User: The target is YezE, a putative HTH-type transcriptional regulator from Chloroflexota. Where does this 63-residue minibinder sit on it?

Target sequence: MARPKEFNRDQVLEKAMGLFWEKGYDGSSVEDLVQCTGIGRGSLYDTFGDKHALYLAALDRYMSASSGPLTALQRYEGPFRDALRDFFEGRIEEAFSGPTRHGCFMVNAGIELAPHDSEVAAKVQAGLDETEEAFYHVLIKAQATGELSWKSDSHRLARFLLNTLLGIRVLSRAHPDRQMLQDIVETALATLG

Starting binder: MFSKEDQKRARKIIKDAYKFIDEENPSKEEAKEILRKRFKEFRDDPKLEELFLKVIDILFKMR

A model of the two together, with the target as the first chain:
Amino acid sequence: MARPKEFNRDQVLEKAMGLFWEKGYDGSSVEDLVQCTGIGRGSLYDTFGDKHALYLAALDRYMSASSGPLTALQRYEGPFRDALRDFFEGRIEEAFSGPTRHGCFMVNAGIELAPHDSEVAAKVQAGLDETEEAFYHVLIKAQATGELSWKSDSHRLARFLLNTLLGIRVLSRAHPDRQMLQDIVETALATLG
Amino acid sequence: MFSKEDQKRARKIIKDAYKFIDEENPSKEEAKEILRKRFKEFRDDPKLEELFLKVIDILFKMR
């Protein structure tokens, strides 16, 4: 049995994530993964398991690596509308200045696999729940600071803001138009009163 | 809705609570007790105080 070569697990996972993000699960062959990561099939399987296990690890890495903006939003200083605007405009900027225009890996995974893959569905649901909760936290804090009316239904508004984010992610991939996306953001902020 | 001045005061109370939690790693009960003391200096409003305490609850859920 050939001895596996030394490699950096995190770099291999990052390259696999990039391929899955670009081509999706079904669009990425094991041969493609070997070529893009630079390690052999045996080493990939020994380290990560099968292609499905590697995909789940890549999805986890994506969610971990992309959590920074959500954390910054939850810990915002200053007026809450400015914080939300900065958050959404950051998502728009990613669509126009990123290395590739593959959209959101989590959204892509949900569309491709979640109807028929319970493990992917669970991870996508957890990510959606975390995002909705972050918006809810912002809105509760805005109510506590007197910036948002106590009459506002923060749960409904958090769901609406989640929908707005997902819409921006889909539109950014399908038909990127900076002005259109900015119009959507300002309209969403206006609904907050 | 609050005046701009009262909004700033309220935001500072919450910001200071976040800072204390990050630096001292207190229990949720300790964090709430400190928040109650700072809130009392701001105003006497039990329903509003409940919202401030809810912010702490949410923060601890997310840790």

Model: The site includes the target helix from E133 to T145, the following loop through W150, and a neighboring stretch around Q74 to P79. The binder covers it mainly with its first and third helices and its N-terminal loop. All structures and outcomes here are computed, not measured. Each candidate mutates the running best, initially the starting binder.

User: What does R11E do? In the binder's first helix, R11 lies against target G78, P79 and T145 and forms a salt bridge with E147.

Model: It is computed to be unfavorable. Glutamate still reaches T145, but puts a negative charge beside E147, so repulsion probably replaces attraction. Binder M1 and Q7 also lose contact with E147.

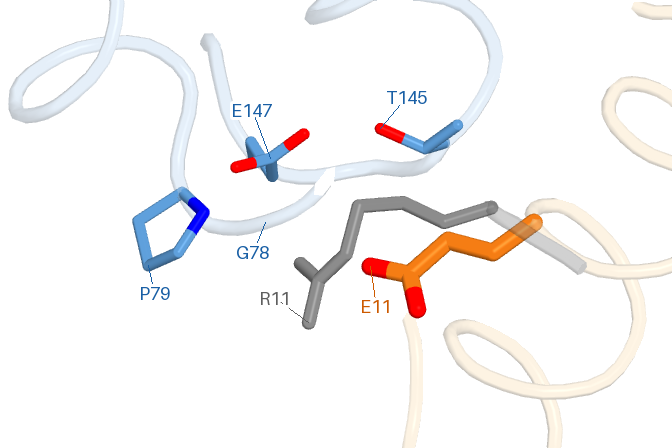
R11E beside target G78, P79, T145 and E147, with the old side chain gray, the new one orange and target residues blue. The close-ups each come from a single predicted structure, whose polar contacts are dashed; a bond that most other predictions lack is treated as absent in the text.

User: And F2Y? Binder F2, in the N-terminal loop, touches target T145 and G146, with a hydrogen bond from its backbone to that of G146.

Model: This mutation is computed to be unfavorable. Tyrosine keeps both neighbors but loses the hydrogen bond, perhaps because accommodating its hydroxyl shifts the loop.

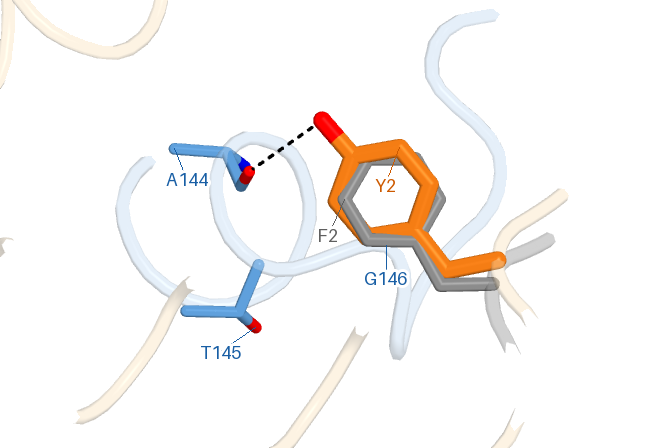
F2Y with target A144, T145 and G146.

User: What about M1Y+V55H? Binder M1 rests against target E147 and L148, while V55, in the binder's third helix, meets target K141.

Model: The pair is computed to be unfavorable. Y1 adds target S149 to the old contacts and H55 still meets K141, so the contacts offer no clear explanation. Neither mutation can be blamed individually.

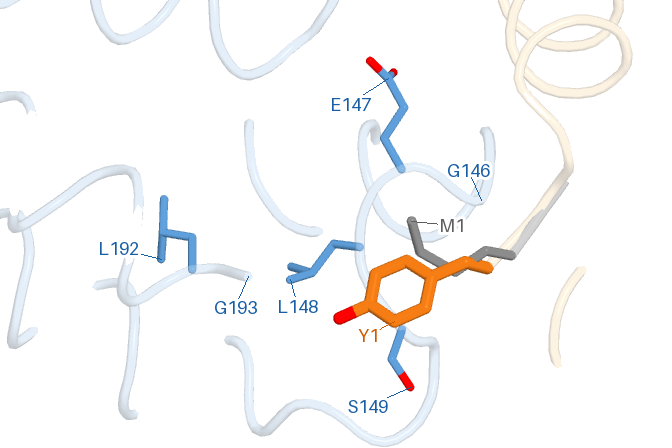
M1Y near target G146, E147, L148 and S149.

User: How does R11S fare, replacing the arginine that pairs with target E147 and touches G78, P79 and T145?

Model: Serine there is computed to be unfavorable. It only grazes T145, and binder M1 and Q7 again lose E147. Since a neutral replacement also does worse, arginine's reach and positive charge probably contribute in their own right.

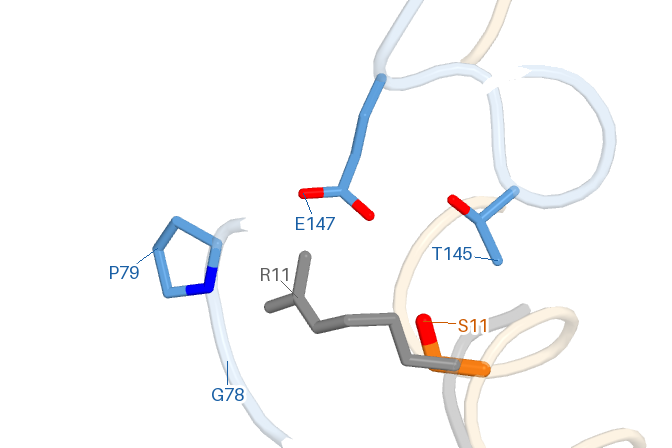
R11S with target G78, P79, T145 and E147.

User: What happens with Q7Y? Binder Q7, in the first helix, sits against target E147.

Model: It is computed to be strongly unfavorable. The binder can no longer be placed reliably, so its new contacts are unknown. An aromatic ring may be too bulky beside this target loop.

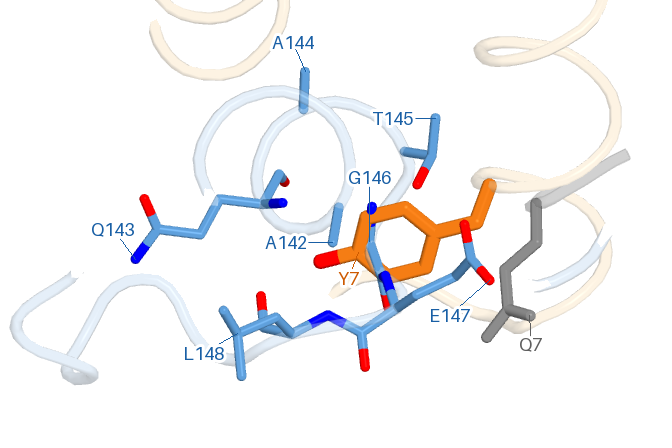
Q7Y laid onto the earlier design's pose, beside target residues A142 to L148.

User: And I58L? In the binder's third helix, I58 contacts target Y136, H137 and I140.

Model: This candidate is computed to be favorable and becomes the running best. Leucine touches the same residues, so the gain may come from a better-fitting shape, or from leucine suiting a helix better than beta-branched isoleucine does.

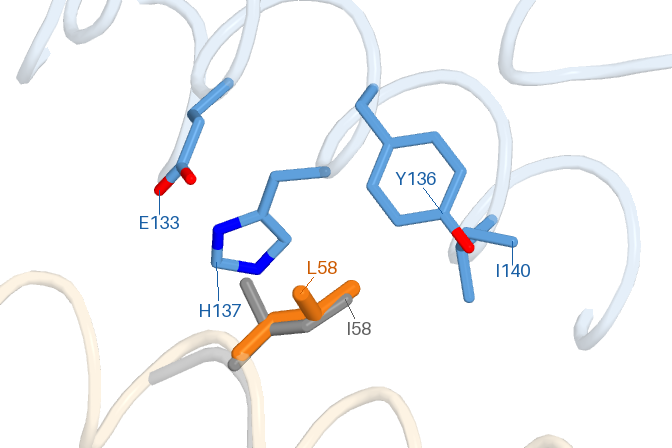
I58L facing target E133, Y136, H137 and I140.

User: What does A10H+L59Y do on that background? Binder A10 touches target T145, and binder L59 touches target H137.

Model: Together they are computed to be favorable, and both join the running best. H10 keeps T145 and hydrogen-bonds to the backbone of target A144. Y59 keeps H137 and reaches target R75, hydrogen-bonding to it, although binder Y18 loses its R75 contact. Larger side chains with polar groups plausibly reach partners the old ones cannot, but the credit can't be divided.

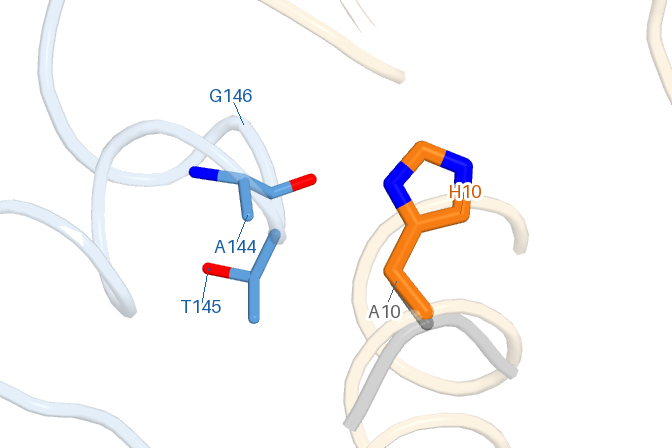
A10H beside target A144, T145 and G146.

User: How about M1L+L48I? Binder M1 now touches target E147, and L48, in the binder's third helix, nestles against target A144 and W150.

Model: The combination is computed to be roughly neutral, so the running best stands. L1 adds target L148, and binder F2 has its backbone hydrogen bond to G146 again. However, I48 only brushes target Q143 and A144, and binder positions 2, 48 and 51 all lose W150. Gains and losses may cancel.

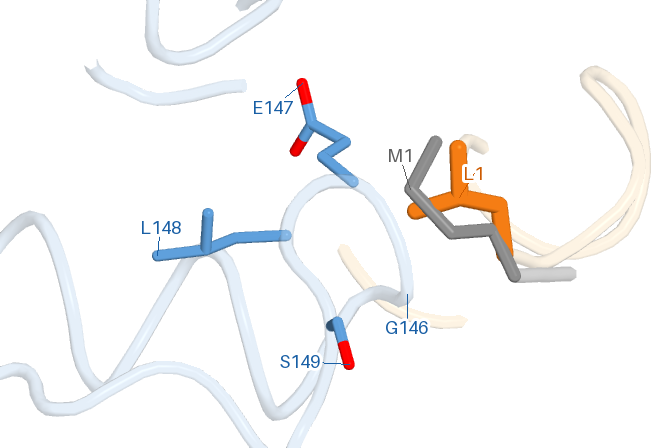
M1L with target G146, E147, L148 and S149.

User: And R11D+I14E? Binder R11 contacts target G78, T145 and E147, while I14, a turn along the same helix, leans on target K141.

Model: That candidate is computed to be strongly unfavorable, and no dependable arrangement of the complex emerges. Losing arginine fits the other results at position 11, and aspartate may repel E147. The share due to I14E is unknown.

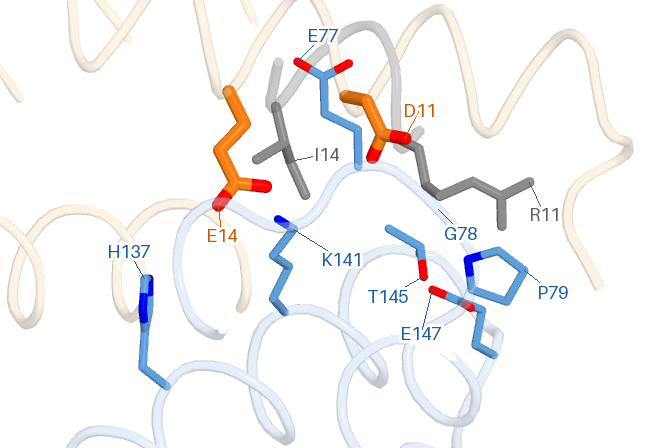
R11D+I14E near target E77, G78, P79, K141, T145 and E147.

User: What about F2L+K54E? Binder F2 now touches target G146 and W150, and K54, in the third helix, lies along target Y136 and I140.

Model: These mutations are computed to be strongly unfavorable together. E54 keeps I140 and hydrogen-bonds to Y136, but L2 loses W150, and binder L48 loses both A144 and W150. Looser packing around the tryptophan is a plausible cause, though the charge reversal could also matter.

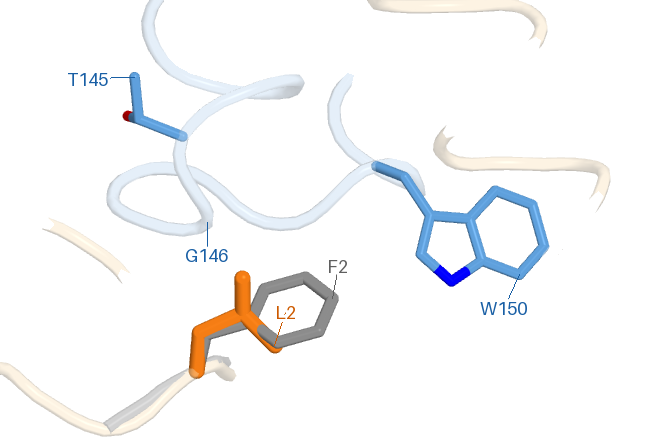
F2L with target T145, G146 and W150.

User: How does L53D fare? Binder L53 is in the third helix and has no consistent contact with the target.

Model: Its effect is computed to be about neutral, and it isn't kept. Aspartate has no lasting target contact either, which probably explains the tolerance.

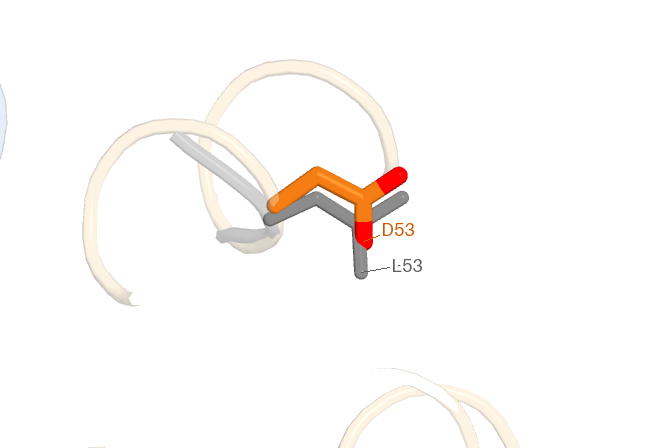
L53D, with no target residue close enough to be drawn.

User: And K15V+Y59R? Binder K15, in the first helix, forms a salt bridge with target E77. Binder Y59 touches target H137 and hydrogen-bonds to R75.

Model: The pair is computed to be favorable and is carried into the running best. V15 touches E77 without a salt bridge, and R59 sits near the like-charged R75. Binder M62 gains target H137, while binder I14 loses target K141. These contacts don't explain the improvement, and either mutation could be responsible.

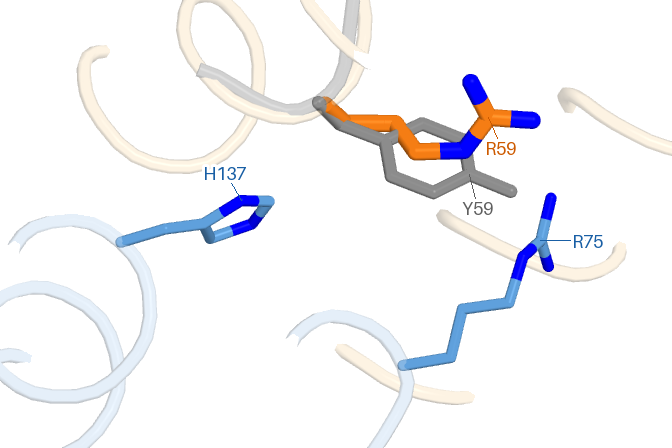
Y59R beside target R75 and H137.

User: What does R59I do, replacing that arginine close to target R75?

Model: Isoleucine there is computed to be strongly unfavorable. It makes only glancing contact with target H137, though binder Y18 gains contacts with target Q74 and R75. Arginine is preferred despite the nearby positive charge, perhaps because this position suits a long, polar-tipped side chain better than a short, branched one.

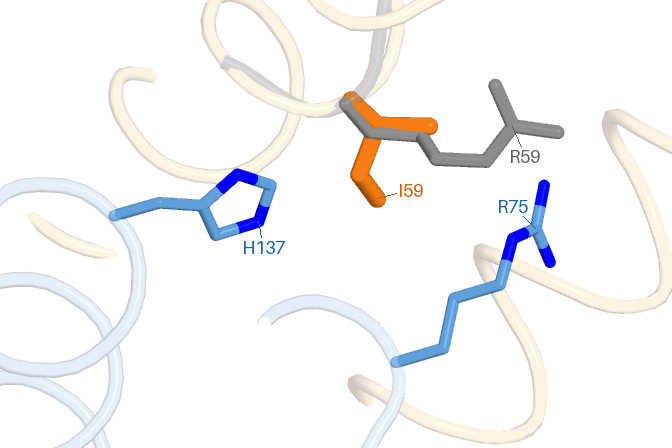
R59I beside target R75 and H137.

User: How about Q7F+H10E? Binder Q7 touches target G146 and E147, and binder H10 touches target T145 and hydrogen-bonds to the A144 backbone.

Model: This candidate is computed to be strongly unfavorable, with no trustworthy placement of the binder. It echoes Q7Y, suggesting that rings fit poorly at position 7. Glutamate also cannot ordinarily donate a hydrogen bond as histidine can, so either mutation may contribute.

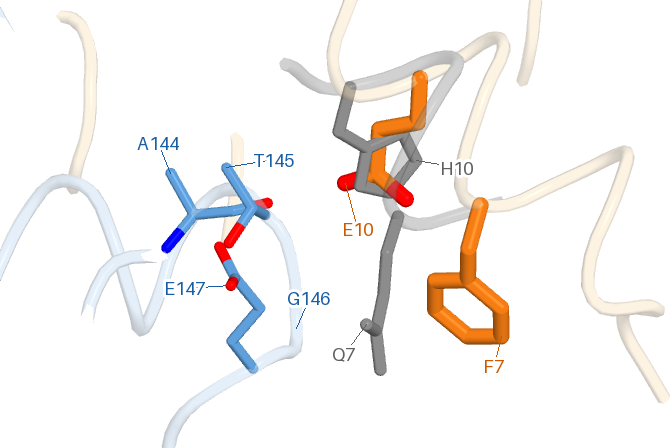
Q7F+H10E laid onto the earlier design's pose, near target A144, T145, G146 and E147.

User: And D6K? Binder D6, in the first helix, just skims target T145.

Model: The charge reversal is computed to be strongly unfavorable and leaves the binder's position uncertain. So slight a contact doesn't account for that. Aspartate may instead stabilize the start of the binder's helix, where negative charge is generally helpful.

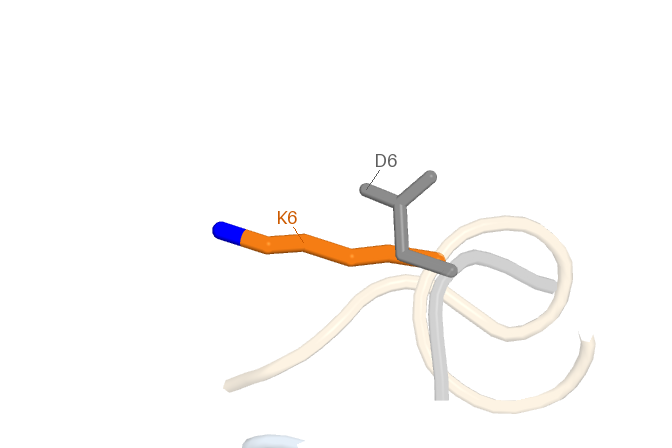
D6K laid onto the earlier design's pose, with no target residue close enough to be drawn.

User: What happens with F52Y? Binder F52, in the third helix, rests on target A144.

Model: It is computed to be essentially neutral, leaving the running best unchanged. Y52 keeps A144. Binder H10 loses its hydrogen bond, while binder F2 and R11 regain target T145 and P79 respectively, which may compensate.

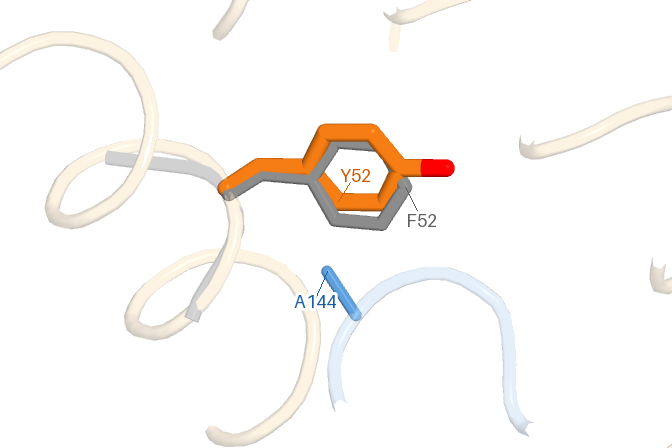
F52Y beside target A144.

User: Which design is best overall?

Model: The one carrying A10H+K15V+I58L+L59R relative to the start. It is computed to be far more favorable than the starting binder, and its interface is predicted with confidence.

Final sequence: MFSKEDQKRHRKIIVDAYKFIDEENPSKEEAKEILRKRFKEFRDDPKLEELFLKVIDLRFKMR

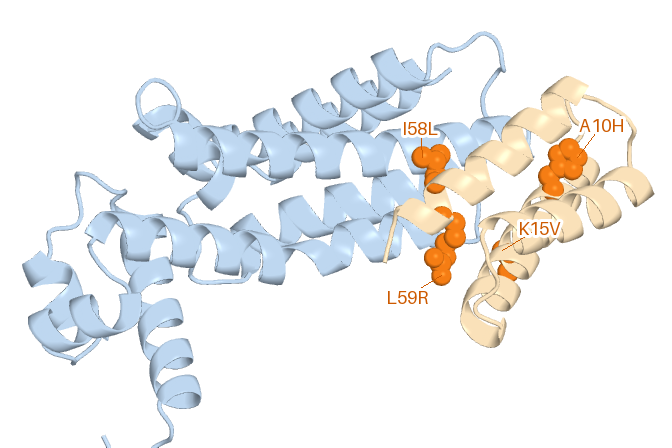
The whole final complex, with the target pale blue, the binder pale orange and side chains that differ from the start as orange spheres.

User: What does this target want from a binder?

Model: The predictions favor a hydrophobic face on the binder's third helix: L48 and L51 against target A144 and W150, V55 against I140 and K141, and leucine rather than isoleucine at 58, against Y136, H137 and I140. Binder F2 adds an aromatic ring beside target G146 and W150.

Around that face, they favor polar side chains with reach. Binder R11 pairs with target E147, and binder H10 hydrogen-bonds to the A144 backbone, though its benefit is never isolated. Arginine is much preferred to isoleucine at 59. Binder Y18, D22 and K61 are modelled meeting target H137, R75 and E133 respectively, but no candidate tests them.

The predictions argue against acidic or short residues at binder position 11, aromatic rings at 7, tyrosine at 2 and lysine at 6, while tyrosine at 52 and aspartate at 53 are tolerated without clear gain.